# Mutating an antibody Fv against an antibiotic biosynthesis monooxygenase

The target was an antibiotic biosynthesis monooxygenase from Alphaproteobacteria: MTAHIIETVTFRLEDGVSKQRFLETVAASTEFIKNRPGFIARRLSCGEDGTWVEHIEWATLEAAQSAAAALPKTESVRPFLDCINGPSAVLRHSVLAVSA

The starting Fv, numbered sequentially along each chain, was: VH: QVQLQQSDAELVKPGASVKISCKASGYTLTDSAMHWVKQKPEQGLEWIGYIDLEKGKTKYNEKFKGKATLTADKSSSTAYMQLNSLTSEDSAVYFCKMRPRDYWGQGTTLTVSS VL: DIVMTQSQKFMSTSLGNRVSVTCKASQNVYFKLAWFQQKPGQSPKTLIYSADRRHSGVPDRFTGSGSGTDFTLTINNVQSEDLAEYFCQQHYNGPYTFGGGTKLEIK

The two are predicted to dock like this:
Amino acid sequence: MTAHIIETVTFRLEDGVSKQRFLETVAASTEFIKNRPGFIARRLSCGEDGTWVEHIEWATLEAAQSAAAALPKTESVRPFLDCINGPSAVLRHSVLAVSA
Amino acid sequence: QVQLQQSDAELVKPGASVKISCKASGYTLTDSAMHWVKQKPEQGLEWIGYIDLEKGKTKYNEKFKGKATLTADKSSSTAYMQLNSLTSEDSAVYFCKMRPRDYWGQGTTLTVSS
Amino acid sequence: DIVMTQSQKFMSTSLGNRVSVTCKASQNVYFKLAWFQQKPGQSPKTLIYSADRRHSGVPDRFTGSGSGTDFTLTINNVQSEDLAEYFCQQHYNGPYTFGGGTKLEIK
Repeated sequence: MTAHIIETVTFRLEDGVSKQRFLETVAASTEFIKNRPGFIARRLSCGEDGTWVEHIEWATLEAAQSAAAALPKTESVRPFLDCINGPSAVLRHSVLAVSA
Repeated sequence: QVQLQQSDAELVKPGASVKISCKASGYTLTDSAMHWVKQKPEQGLEWIGYIDLEKGKTKYNEKFKGKATLTADKSSSTAYMQLNSLTSEDSAVYFCKMRPRDYWGQGTTLTVSS
Repeated sequence: DIVMTQSQKFMSTSLGNRVSVTCKASQNVYFKLAWFQQKPGQSPKTLIYSADRRHSGVPDRFTGSGSGTDFTLTINNVQSEDLAEYFCQQHYNGPYTFGGGTKLEIK
């Protein structure tokens, strides 16, 4: 079964980085992600406790893994990655079961 | 142009406390954390901790918990580090450094007479 | 704690030469590494942030490279004012530790 894959990443920002500053860096990350093979959709949200959630739909697990490997090597997204507290980041992949 | 101005050198007796200040000027008020660093002669640099100038959130290197207390006065853009129960091991130059842009203060020399 | 190692404590060179200062992290710190210069009697000055990006006003003869665990600061065309000690610091995970430093002497 070649069901779509949902990638979720929860993370917090580096200390001293505001929501506004982080959002300024997101545009380049959007360009990177939307042009990756197998990309379907992205939603990025922030909870009141300051925890951010990346939700990305991919056609295959291989597409998701390829994009994750390429992301840290992409110069245009370095400011975006610099805003993220690395130890807080948790990545999960799951099989899309229901889309409404 | 961020500028960090630290308080003057201190000469103190063992067992005393001292409070070192670091005043920030010429910066954008968002995204500011003031870090503190210890440097002893002919030794490396040690990270003490930081304080967020806007919210007062602190984090400490475990080695300095109980020794250092970080506070801030948001209205004057000034961070403070209090060092307690001073010994000769506390004699050093102490620097403030503002992140994320990594601007350094000029340093404050603390001498604890033994 | 993440241990930052600068294996060369002292380096000696001549004007115009190229030198490289190395820094190793005990675990992956990605690009979360900075280089500082400290001249005798002065406070540190930031040279490089995010592993390879020059800080404002830093001459382009200073370049940073590497990621993960192995990092290099390269100084091309060494000048007399480059007499200093050079430190790395990781800012990936607290405590935010420094390397032991590398003292550069100019013949």

Every structure and binding outcome described here was predicted by computation rather than measured.

1. Heavy Ser32Pro/light Phe31Leu gave a large predicted loss against the starting design, which remained the parent sequence. Heavy Ser32 had grazed target Gly16, and light Phe31 had rested against target Arg78, an aromatic ring being a good partner for arginine's flat, charged end. The variant could not be placed reliably on the target, so its contacts were unknown.

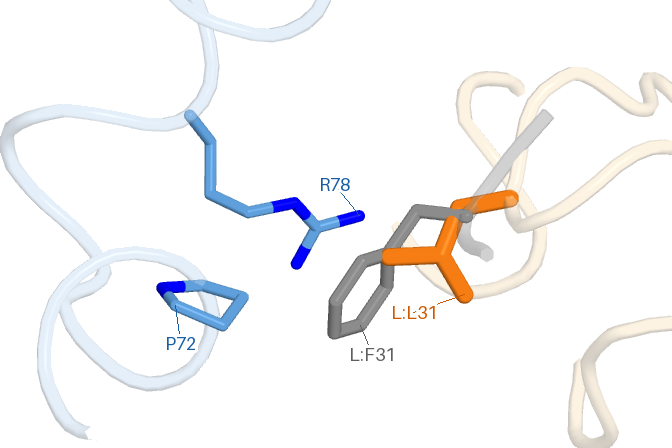
Light Phe31Leu is shown near target Pro72 and Arg78, with the old side chain gray, the new one orange and target residues blue. Each close-up shows one of several predicted models, with close polar atoms joined by dashes; the description keeps to bonds found in a majority of the models.

2. Heavy Ala33Leu/light Lys32Arg was expected to help, and both mutations entered the parent sequence. Heavy Leu33 reached target Asp15 and Gly16, where alanine had made no lasting contact. Light Arg32 kept the salt bridge to target Glu14 and the hydrogen bond to the Ile84 backbone, while exchanging the backbone of Asp82 for that of Leu81. Added packing, arginine's broader hydrogen-bonding group or both may have outweighed a lost hydrogen bond between light Ser50 and target Asp82.

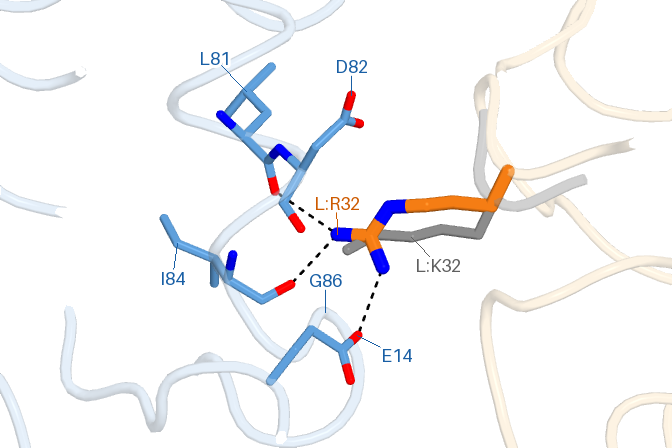
Light Lys32Arg is shown with target Glu14, Leu81, Asp82 and Ile84.

3. Heavy Tyr50Val with light Phe31Leu/Arg32Met/Asp52Tyr was expected to hurt greatly. The new side chains could not reproduce the hydrogen bond from heavy Tyr50 to target Asp15, or the salt bridges from light Arg32 to target Glu14 and light Asp52 to target Arg78. Removing so much polar complementarity probably explained why no dependable binding mode emerged.

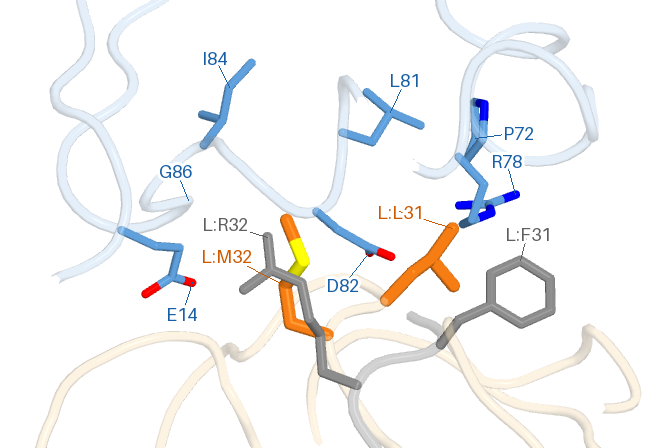
Light Arg32Met/Phe31Leu appears with target Glu14, Arg78, Leu81 and Ile84.

4. Light Arg32Ile/Ser50Glu/Tyr92Trp/Asn93Leu brought a large predicted loss. In the parent sequence, light Ser50 hydrogen-bonded to target Arg78, light Tyr92 lay over target Gly86 and Pro87, and light Asn93 also met that proline. The variant's placement was uncertain, but isoleucine could not replace the polar bonds of light Arg32, and glutamate may have been repelled by target Asp82.

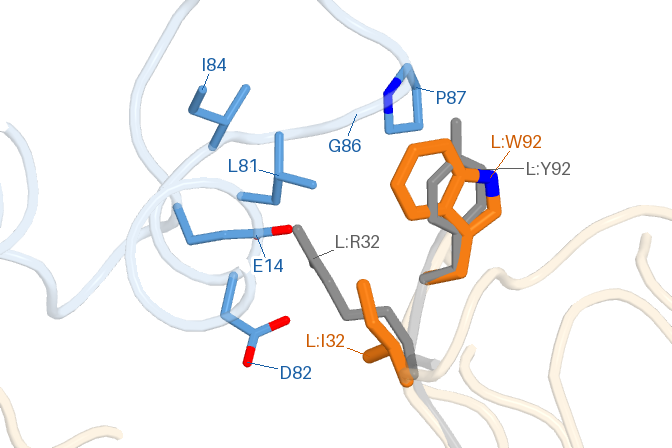
Light Arg32Ile/Tyr92Trp is overlaid on the parent pose near target Glu14, Gly86 and Pro87.

5. Light Arg53Lys/Asn93Asp produced a predicted gain and was carried forward. Light Lys53, like arginine, formed a salt bridge with target Glu75 while lying near the positive Arg78. Light Asp93 met target Pro87 as asparagine had. These conservative mutations preserved the existing contacts, which therefore did not explain the gain.

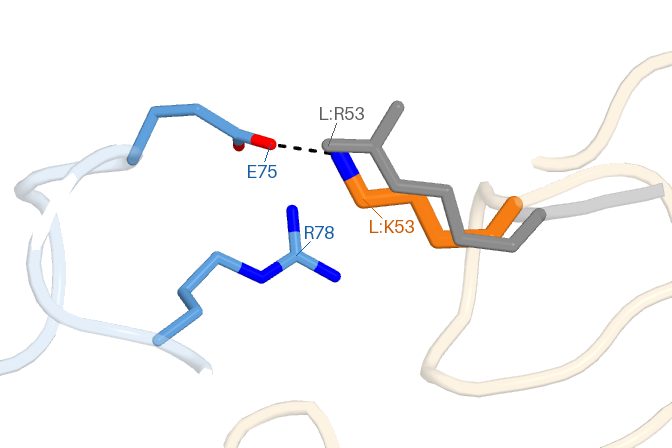
Light Arg53Lys is shown beside target Glu75 and Arg78.

6. Heavy Ser32Pro/light Phe31Leu, tried on the updated parent sequence, was expected to hurt severely. Heavy Pro32 fitted against target Gly16 and light Leu31 still touched target Arg78, but heavy Asp31 lost its hydrogen bond to the backbone of target Ser18. Leucine may have been a poorer partner for arginine than the aromatic ring, although the trial did not separate the mutations.

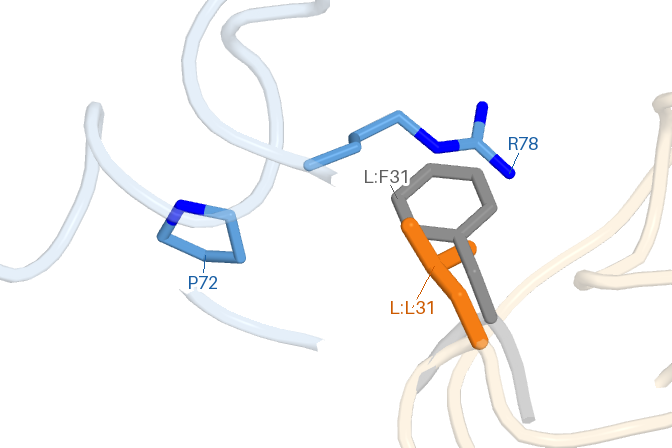
Light Phe31Leu appears with target Pro72 and Arg78.

7. For heavy Ser32Pro/Met34Leu, the result was a predicted loss. Proline again sat against target Gly16, and neither residue at heavy position 34 engaged the target. Heavy Thr30 gained a backbone hydrogen bond to target Arg21, while heavy Asp31 lost its bond to target Ser18. This exchange suggested an unhelpful shift of the loop.

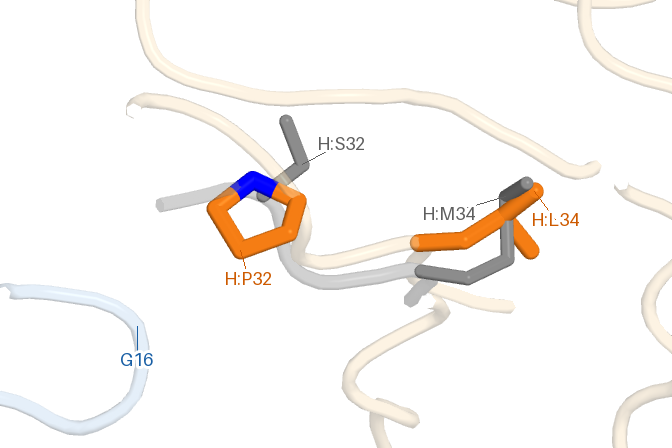
Heavy Ser32Pro/Met34Leu is shown with target Gly16.

8. Heavy Ser32Gln with light Tyr30Trp/Arg32His/Ser50Glu led to a large predicted loss. In the parent sequence, light Tyr30 leaned on target Pro72, and light Arg32 now paired with both target Glu14 and Asp82. Histidine, shorter and mostly neutral, probably suited that acidic site poorly, though no reliable complex was available to confirm this.

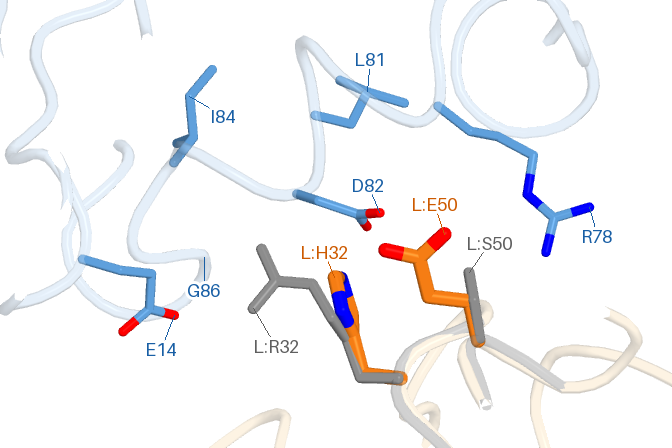
Light Arg32His/Ser50Glu is overlaid on the parent pose near target Glu14, Arg78 and Asp82.

9. Heavy Thr30Asp/Pro100Arg was expected to hurt. Unlike threonine, heavy Asp30 reached target Arg21 and formed a salt bridge. However, heavy Arg100 put a positive charge near that same arginine, which proline had only brushed, and heavy Asp31 lost its bond to target Ser18. These costs may have exceeded the value of the new ion pair.

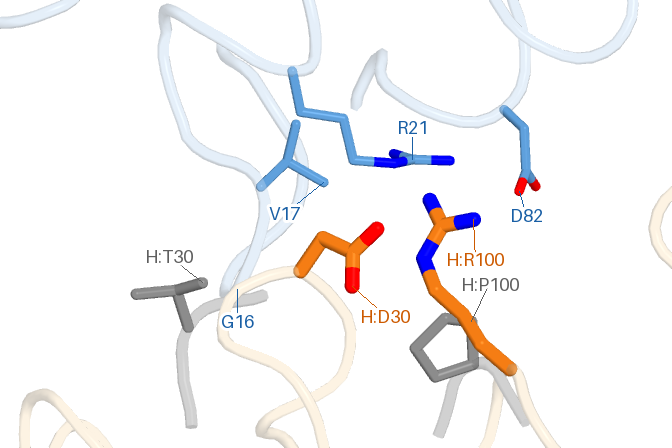
Heavy Thr30Asp/Pro100Arg appears with target Gly16, Val17, Arg21 and Asp82.

10. Heavy Leu33Ile with light Lys53Ile/His91Gly/Gly94Pro gave a steep predicted loss. Heavy Ile33 retained the packing against target Asp15 and Gly16, but light Ile53 gave up the salt bridge to target Glu75, and heavy Asp31 again released target Ser18. Light positions 91 and 94 made no persistent target contact before or after, although glycine and proline could have altered their loop's shape.

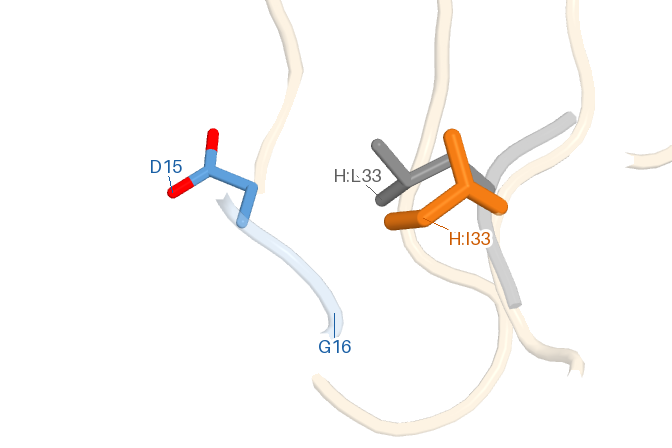
Heavy Leu33Ile is shown beside target Asp15 and Gly16.

11. Heavy Thr30Asp/Ser32Pro/Arg99Gly/Pro100Arg was expected to help and became the parent sequence. Heavy Asp30 lay against target Arg21, this time without a salt bridge, and heavy Pro32 against target Gly16. Heavy Arg100 still approached the like charge of target Arg21, and heavy Asp31 lost its bond to target Ser18. Only heavy Arg99Gly had not appeared in an earlier losing trial, yet neither residue at that position held a target contact. Glycine may have relieved crowding or excess positive charge beside heavy Arg100, but the gain could be assigned only to the combination.

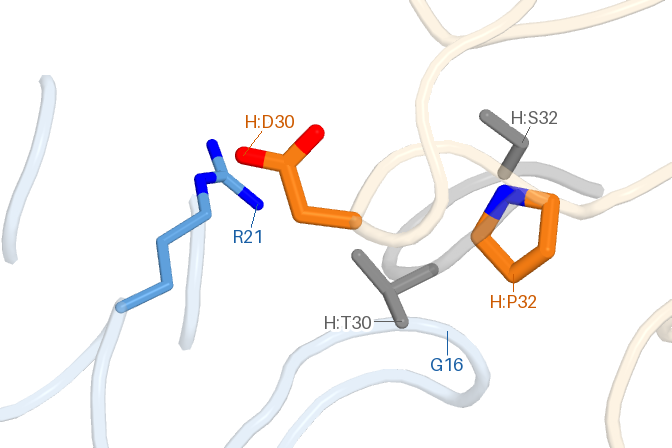
Heavy Thr30Asp/Ser32Pro appears with target Gly16 and Arg21.

12. With heavy Leu29Ser/light Phe31Leu came a large predicted loss. Light Leu31 stayed against target Arg78, but neighboring light Tyr30 lost its packing with target Pro72. Heavy position 29 did not engage the target in either form, so any effect of serine was probably indirect, perhaps through weaker support of its loop.

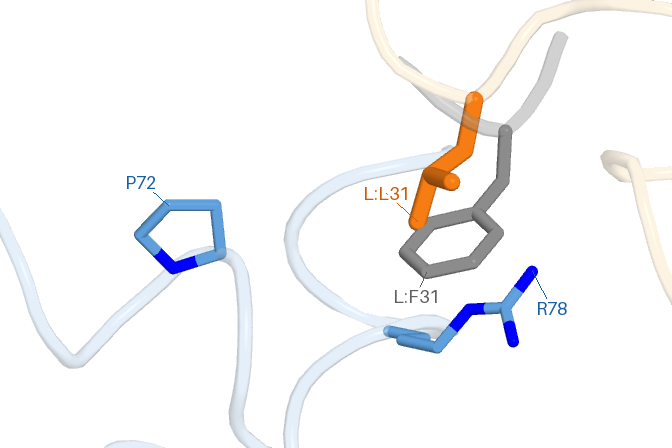
Light Phe31Leu is shown near target Pro72 and Arg78.

13. Heavy Pro32Ser/Tyr50Gln with light Arg32Tyr/Tyr92Gln was expected to hurt badly. The mutations removed the rings that had met target Gly16, Asp15 and Pro87, along with the positive charge facing target Glu14 and Asp82. The model found no convincing arrangement, plausibly because several anchors changed together.

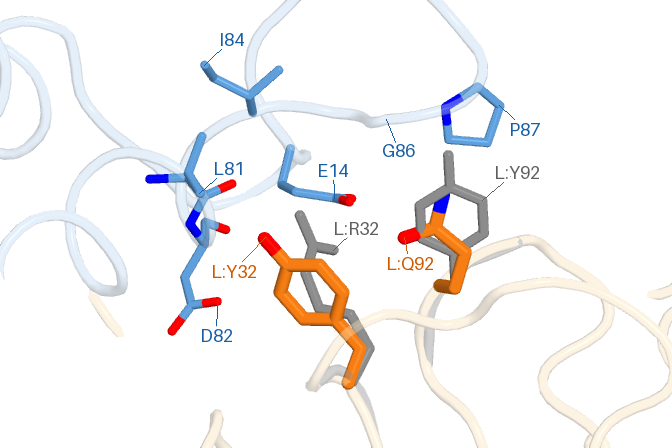
Light Arg32Tyr/Tyr92Gln is overlaid on the parent pose near target Glu14, Asp82, Gly86 and Pro87.

14. Heavy Asp52Thr/light Tyr92Leu caused a large predicted loss. Heavy Asp52 had only skimmed target Gly16, whereas light Tyr92 had covered target Gly86 and Pro87. A flat ring often suits such a surface better than branched leucine does, but with no trustworthy pose, either mutation could have been responsible.

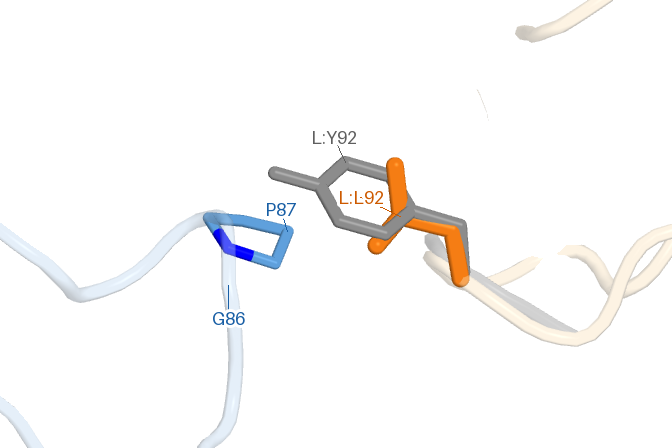
Light Tyr92Leu is overlaid on the parent pose beside target Gly86 and Pro87.

15. Heavy Leu29Ser with light Phe31Leu/Arg32Lys/His91Ser yielded a predicted loss. Light Lys32 held target Glu14 and the Ile84 backbone but lacked arginine's bonds to Asp82 and the Leu81 backbone. Light Leu31 still met target Arg78, light Tyr30 again left target Pro72, and neither new serine engaged the target. The contacts did not explain why this loss was milder than that of trial 12.

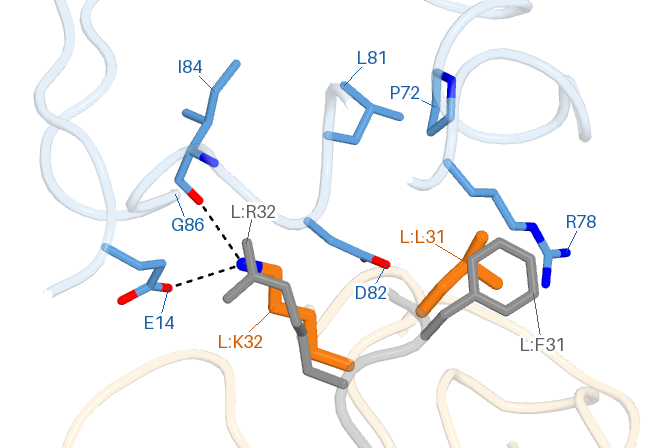
Light Arg32Lys/Phe31Leu appears with target Glu14, Pro72, Arg78, Asp82 and Ile84.

16. Light Ser50Gln/Tyr96Leu was expected to hurt greatly. Light Gln50 kept the backbone hydrogen bond to target Arg78 but traded serine's side-chain bond to that residue for packing and hydrogen bonding with target Asp82. Light Leu96 lost tyrosine's glancing contact with target Glu14. Glutamine may have been too bulky, or the tyrosine may have supported the surrounding loops.

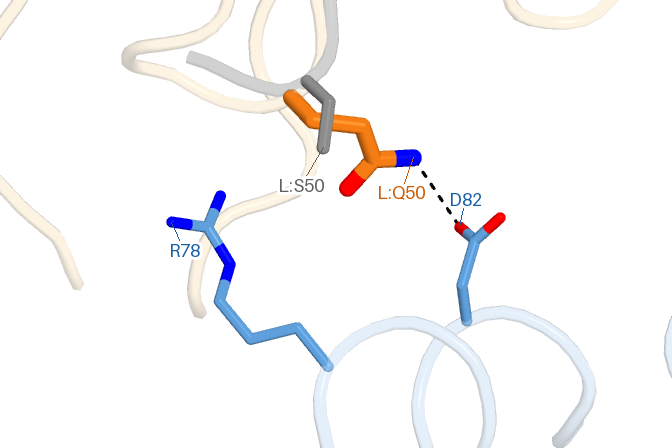
Light Ser50Gln is shown with target Arg78 and Asp82.

The best design came from trial 11 and represented a large predicted gain over the start, with a confidently modelled interface. It carried heavy Thr30Asp/Ser32Pro/Ala33Leu/Arg99Gly/Pro100Arg and light Lys32Arg/Arg53Lys/Asn93Asp.

Its sequence was: VH: QVQLQQSDAELVKPGASVKISCKASGYTLDDPLMHWVKQKPEQGLEWIGYIDLEKGKTKYNEKFKGKATLTADKSSSTAYMQLNSLTSEDSAVYFCKMGRRDYWGQGTTLTVSS VL: DIVMTQSQKFMSTSLGNRVSVTCKASQNVYFRLAWFQQKPGQSPKTLIYSADKRHSGVPDRFTGSGSGTDFTLTINNVQSEDLAEYFCQQHYDGPYTFGGGTKLEIK

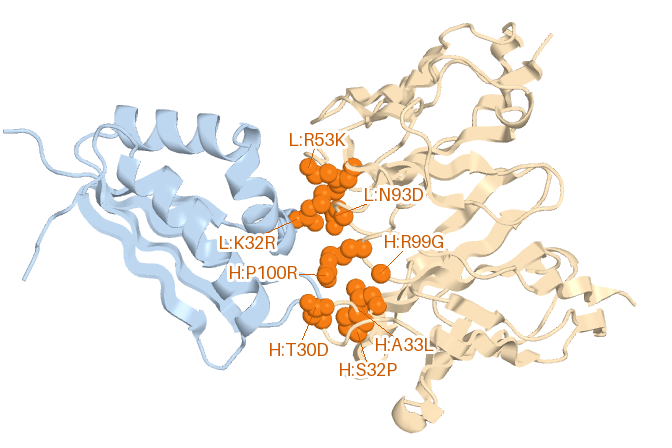
The whole final complex is shown with the target pale blue, the binder pale orange and side chains that differ from the start as orange spheres.

The predictions favored a binder that matched the target's charges. This meant arginine at light 32 for target Glu14, Asp82 and the nearby backbone, and lysines at light 53 and heavy 57 for target Glu75 and Asp15, respectively. Target Arg78 was served by an acid at light 52, a small polar serine at light 50 and an aromatic ring at light 31.

For packing, the favored design kept tyrosines at heavy 50, light 30 and light 92, against target Asp15, Pro72 and the Gly86–Pro87 segment, and added leucine at heavy 33 over target Asp15 and Gly16. Heavy Asp30, Pro32, Gly99 and Arg100 were favored as a set.

The predictions argued against combinations that neutralized light 32, put leucine at light 31, enlarged light 50, or replaced heavy Tyr50 or light Tyr92. Because every trial changed more than one residue, each of these positional preferences remained an inference.